# Replacements in a minibinder directed at a Methanomicrobiales acylphosphatase

The target is an acylphosphatase from Methanomicrobiales.

Target sequence: MKTVEIKITGRVQGIGMRNCIRHLAGKLNIRGEVMNLPDGAVRIVATLDPILLDKFISTIYGCPRALIKDIETAEIQTRSFREFSILKTDD

Starting minibinder: GSEEVEELKEELRRLLERHGVSPRLAEAVIRFMVRVSGRESEEERKQAIRFLLANAGGRPEEEISEEDVEEAVRIARRIRALLAQ

All structures and binding outcomes described here are predicted by computation, and none comes from an experiment.

## Trial 1: A56I

With A56I, predicted binding is much weaker than for the starting design, which serves as the reference. Ala56, in the binder's third helix, only grazes the target's Tyr61. The isoleucine variant has no reliable bound model, which suggests that there is little room here for a branched side chain.

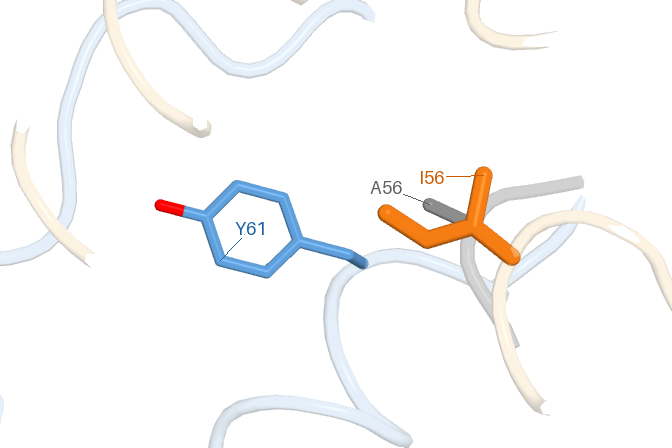
A56I near Tyr61, with the old side chain in gray, the new one in orange and the target's residues in blue. The close-ups each come from a single predicted structure, whose polar contacts are dashed; the text follows the consensus of the predictions, so the two can differ.

## Trial 2: N55T

The replacement N55T is predicted to be deleterious. The binder's Asn55, also in the third helix, rests against Ser58 and Thr59 of a target helix. Threonine is polar too, but it branches closer to the backbone and may fit these neighbors less well. Its contacts are unknown because the variant's placement is uncertain.

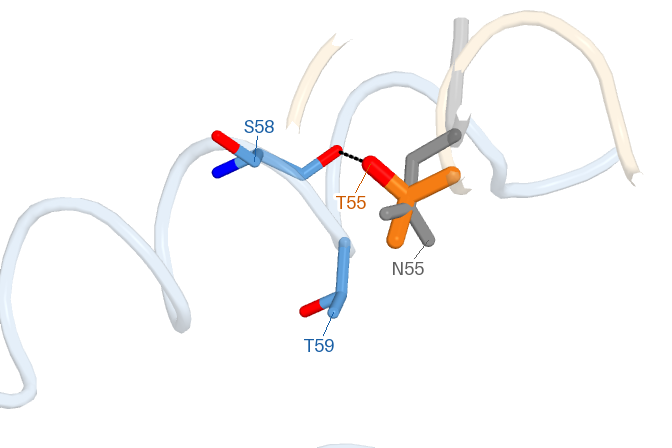
N55T beside the target's Ser58 and Thr59.

## Trial 3: A28V

A28V is expected to hurt binding badly. Ala28, in the binder's second helix, nestles against the target's Tyr61, Ile68 and Lys69, and its backbone forms a hydrogen bond with Tyr61. No dependable complex emerges with valine, whose extra methyl groups probably prevent so close an approach.

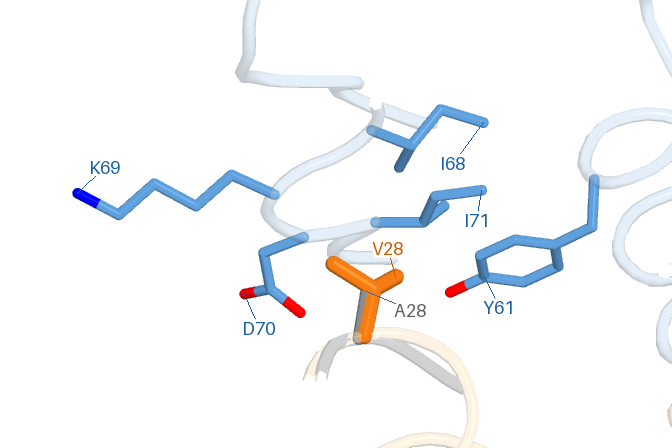
A28V laid onto the reference pose, with the target's Tyr61 and Ile68 through Ile71.

## Trial 4: F51Y

F51Y is predicted to be neutral, so the reference stays. Phe51, in the binder's third helix, lies across the target's Lys55, Ser58 and Thr59. Tyrosine keeps Lys55 and Ser58 but not Thr59, and the binder's Ala28 stops packing against Tyr61. The added hydroxyl finds no hydrogen bond with the target and seems merely tolerated.

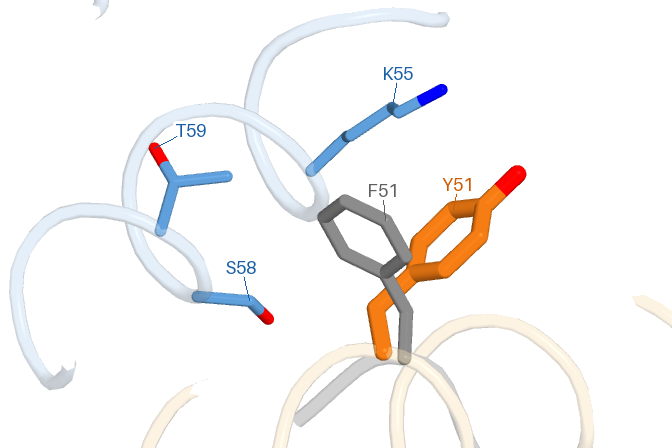
F51Y against the target's Lys55, Ser58 and Thr59.

## Trial 5: A28G

Predicted binding is weaker with A28G, and the variant cannot be placed with confidence. Glycine removes the methyl group that sits among the target's Tyr61, Ile68 and Lys69, and it also tends to destabilize helices. Together with the valine result, this suggests that alanine is about the size the site accommodates.

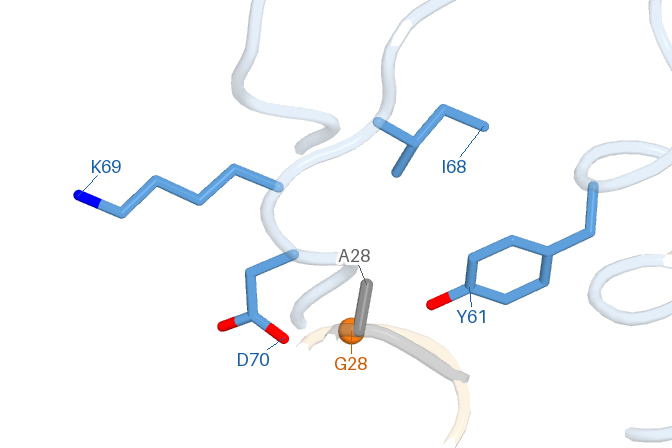
A28G near the target's Tyr61, Ile68, Lys69 and Asp70.

## Trial 6: A56E

A56E is predicted to be strongly deleterious. A long, charged side chain replaces the alanine that skims the target's Tyr61, and no convincing bound arrangement results. Since glutamate and isoleucine differ in chemistry yet fare alike, their added bulk is the simplest explanation.

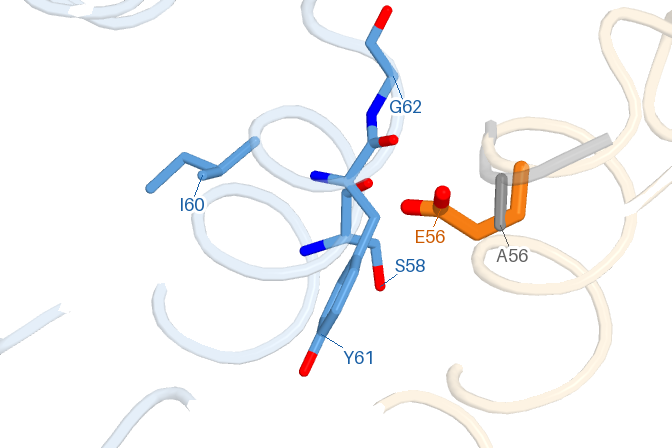
A56E laid onto the reference pose, with the target's Ser58, Ile60, Tyr61 and Gly62.

## Trial 7: F32M

With F32M, predicted binding is far weaker. Phe32, in the binder's second helix, presses its ring against the target's Asp54, Ile57 and Tyr61. Methionine is also hydrophobic, but it gives no trustworthy pose. A flexible chain may be a poor substitute for a flat, rigid ring on this surface.

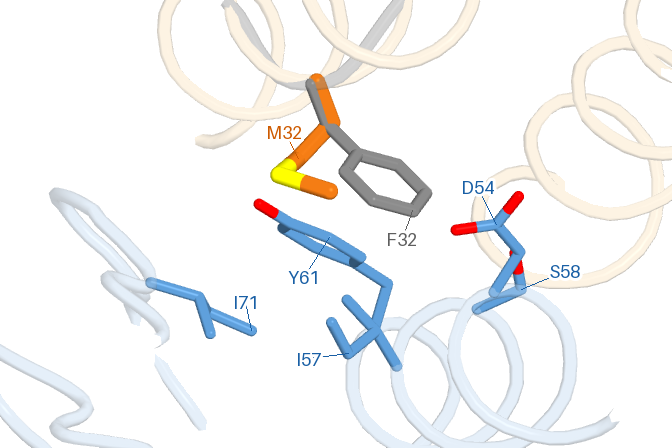
F32M laid onto the reference pose, with the target's Asp54, Ile57, Ser58 and Tyr61.

## Trial 8: N55Y

The replacement N55Y is expected to hurt considerably. It puts a large ring where the binder's asparagine meets the target's Ser58 and Thr59, and the modelled complex becomes unreliable. Crowding is a likely cause. As the small threonine also loses ground, shape appears to matter here along with size.

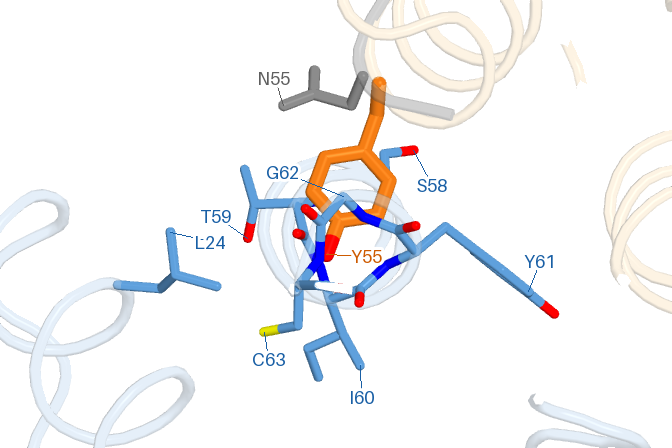
N55Y laid onto the reference pose, with the target's Leu24 and Ser58 through Cys63.

## Trial 9: L25Q

Predicted binding is stronger with L25Q, and this variant becomes the reference. Leu25, in the binder's second helix, packs against Leu67 and Ile68 on a target strand. Glutamine keeps the contact with Leu67 and forms a hydrogen bond to the backbone of Ile68. The gain plausibly comes from its amide, which can pair with an accessible backbone group as leucine cannot.

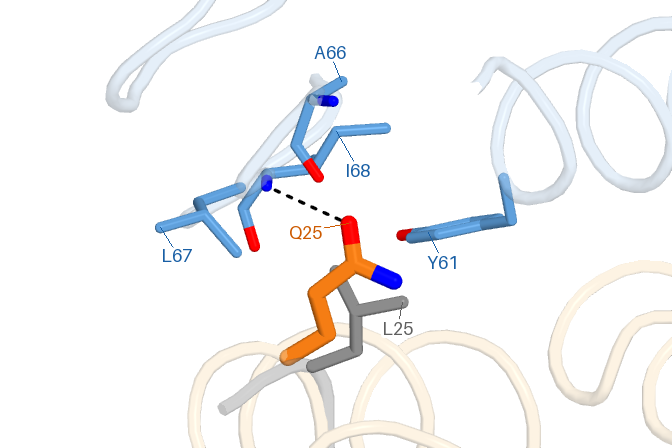
L25Q with the target's Tyr61, Ala66, Leu67 and Ile68.

## Trial 10: V36Y

V36Y is predicted to be highly deleterious. Val36, in the binder's second helix, sits against the target's Asp54. Tyrosine could in principle donate a hydrogen bond to that carboxylate, but the variant has no well-defined binding mode. The ring is probably too large for the space that valine fills.

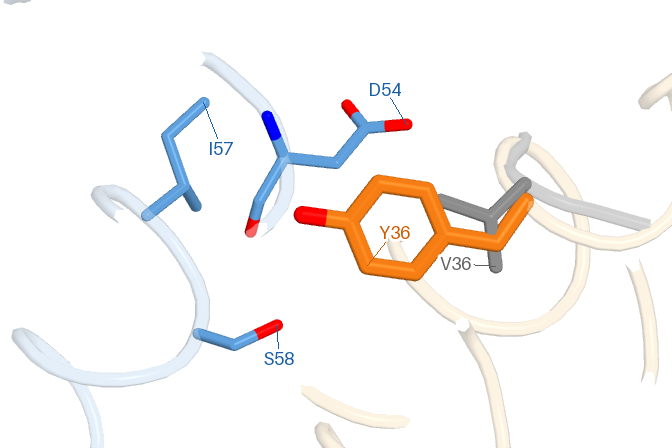
V36Y laid onto the reference pose, with the target's Asp54, Ile57 and Ser58.

## Trial 11: F51Q

F51Q is expected to hurt binding. Of the target residues touched by phenylalanine, glutamine keeps Lys55 and gives up Ser58 and Thr59. The binder's Asn55 gains hydrogen bonds to the side chain and backbone of Ser58, but these apparently do not make up for the surface that the ring covered.

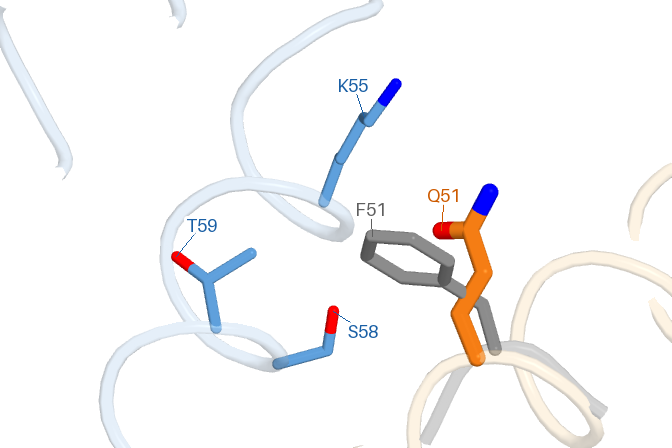
F51Q beside the target's Lys55, Ser58 and Thr59.

## Trial 12: Q25Y

Predicted binding is much weaker with Q25Y. The replacement removes the binder amide that bonds to the backbone of the target's Ile68, and the variant's pose is uncertain. Leucine lacks that amide too and still yields a bound model, so the bulk and rigidity of tyrosine probably add to the loss.

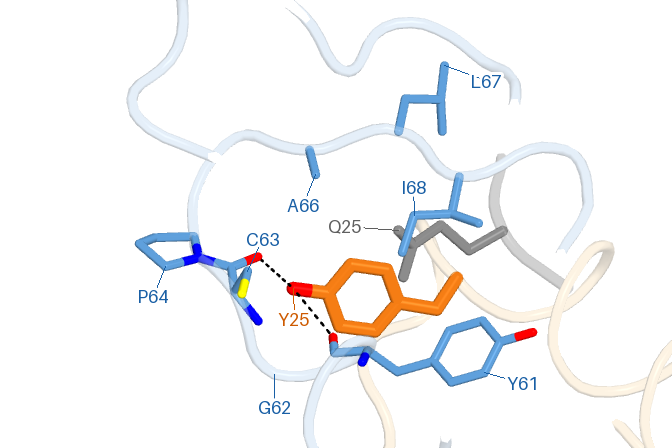
Q25Y near the target's Tyr61, Pro64, Ala66, Leu67 and Ile68.

## Trial 13: R39Y

R39Y is predicted to be strongly beneficial and joins L25Q in the reference. From a binder loop, Arg39 forms a salt bridge with the target's Asp54. Tyrosine instead forms a hydrogen bond with Asp54 and packs against it, while the binder's Phe32 gains contact with Ser58. A rigid ring that offers both a donor and a packing surface may serve this aspartate better than a mobile charged chain.

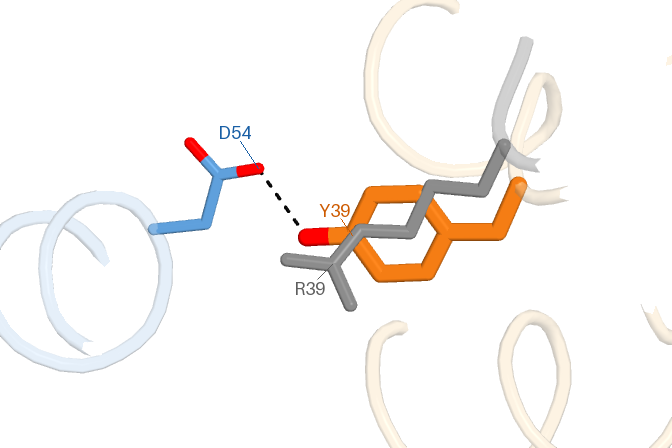
R39Y at the target's Asp54.

## Trial 14: F32H

The replacement F32H is expected to help, and it is carried into the reference. Like phenylalanine, histidine packs against the target's Asp54, Ile57 and Ser58. It gives up contact with Tyr61 but adds a hydrogen bond to Ser58. Histidine seems to suit this partly polar patch because it keeps a flat ring, which methionine lacks, while offering a partner to the serine hydroxyl.

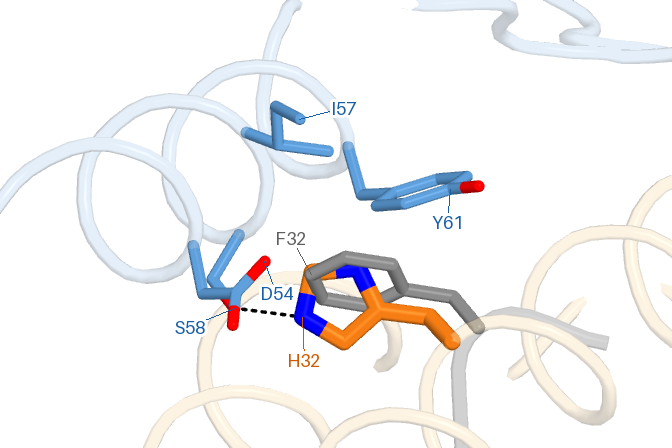
F32H among the target's Asp54, Ile57, Ser58 and Tyr61.

## Trial 15: R31K

R31K leaves predicted binding about the same and is not adopted. Arg31, in the binder's second helix, forms a salt bridge with the target's Asp70 and a hydrogen bond to the backbone of Lys69. Lysine keeps the salt bridge and packs against Asp70, but loses the backbone bond.

Nearby, the binder's Ala28 trades its contacts with Tyr61 for packing against Lys69, and Gln25 leaves Leu67. The binder's His32 now touches Tyr61 and forms a hydrogen bond with it. These shifts appear to balance, and the retained positive charge may be what matters most.

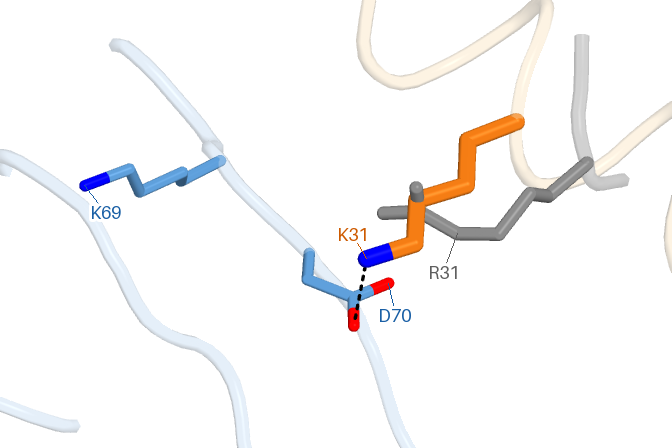
R31K beside the target's Lys69 and Asp70.

## Trial 16: H32Q

With H32Q, predicted binding is far weaker, and the binder adopts a different pose. Histidine's contacts with the target's Asp54, Ile57 and Ser58 disappear. Glutamine instead lies against Tyr61 and Ile68 and bonds to the Ile68 backbone. Neither a polar chain nor the hydrophobic methionine stands in for a ring, which suggests that ring shape helps hold the binder in place.

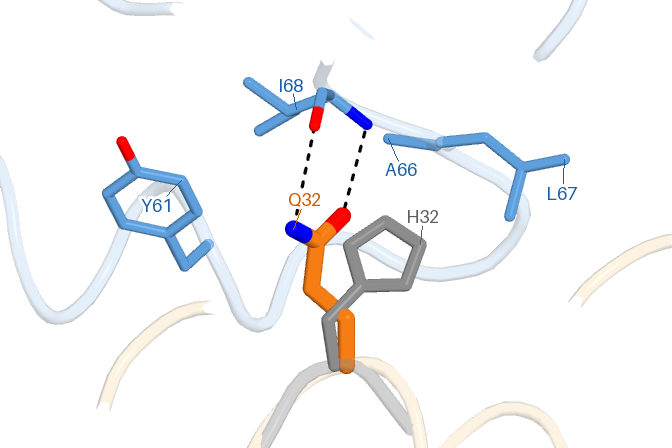
H32Q with the reference binder laid onto the new pose, near the target's Tyr61, Ala66, Leu67 and Ile68.

## Trial 17: R35M

R35M is expected to hurt severely. In the current reference, Arg35 of the binder's second helix forms a salt bridge with the target's Asp54. Methionine is long but uncharged, and the variant has no credible bound model. Loss of the charge pair is the likely cause, even though the binder's other arginine at Asp54, Arg39, could be exchanged for tyrosine.

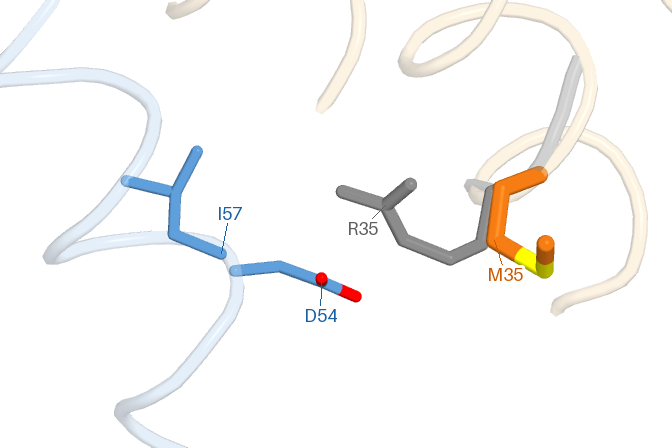
R35M laid onto the reference pose, with the target's Asp54 and Ile57.

## Trial 18: F51W

The replacement F51W is predicted to be deleterious. Tryptophan keeps the target's Lys55 and reaches Asp54, but leaves Ser58 and Thr59. The binder's second helix also changes partners: Gln25 loses Leu67, Ala28 exchanges packing on Tyr61 for Lys69, His32 exchanges Asp54 for Tyr61, and Arg35 gains a salt bridge with Asp70. Tryptophan and glutamine both lose Ser58, whereas the neutral tyrosine keeps it, so covering this serine may be the ring's main contribution.

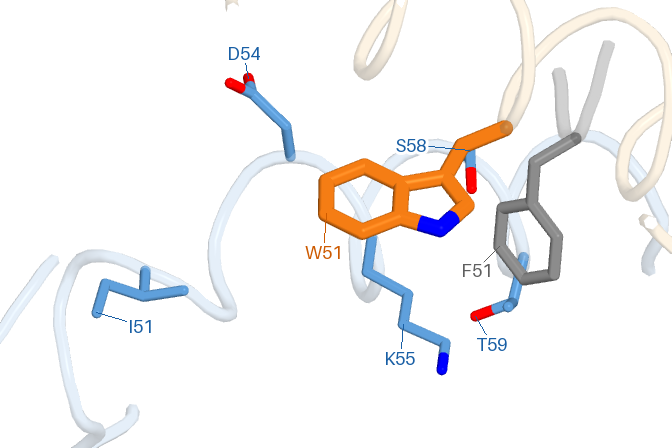
F51W with the target's Ile51, Asp54, Lys55, Ser58 and Thr59.

## The design with L25Q, R39Y and F32H

The best design overall carries L25Q, R39Y and F32H. Its predicted binding is much stronger than that of the starting design, and its interface is modelled with confidence.

Final minibinder: GSEEVEELKEELRRLLERHGVSPRQAEAVIRHMVRVSGYESEEERKQAIRFLLANAGGRPEEEISEEDVEEAVRIARRIRALLAQ

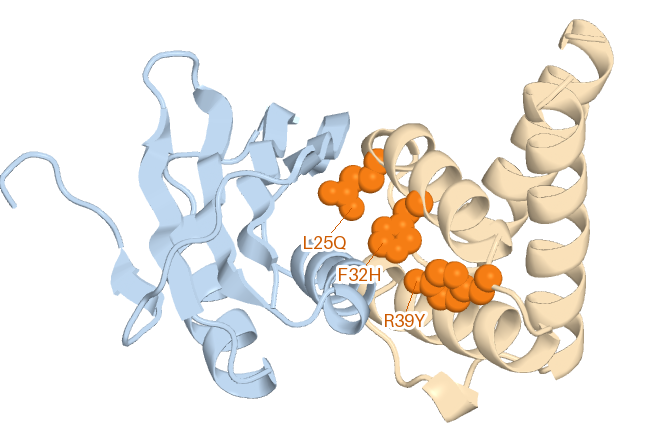
The final complex, with the target in pale blue, the binder in pale orange and the side chains that differ from the start as orange spheres.

## What this target wants from a binder

The predictions favor a binder that lays two helices against the target helix running from Asp54 to Gly62 and the strand from Leu67 to Asp70. Along the strand, they favor a glutamine at binder position 25, which bonds to the Ile68 backbone, and a positive charge at position 31 facing Asp70, whether arginine or lysine. The target's Asp54 is best served by the binder's Arg35 and Tyr39, with a compact Val36 alongside.

Rings of moderate size are preferred over the target's Ser58. At binder position 32, histidine does best, combining packing with a hydrogen bond. At position 51, phenylalanine and tyrosine do about equally well, and asparagine is favored at the nearby position 55. Beside the target's Tyr61, the predictions favor alanine at binder positions 28 and 56. The binder's Val29 and Leu52 also pack against Tyr61, and Arg24 against Leu67, but these positions are untested.

The changes to avoid, as predicted, are added bulk at binder positions 28 and 56, tyrosine at 25, 36 or 55, a flexible chain in place of the ring at 32, and loss of the charge at 35. Glycine at 28, threonine at 55 and glutamine or tryptophan at 51 carry smaller but clear predicted costs.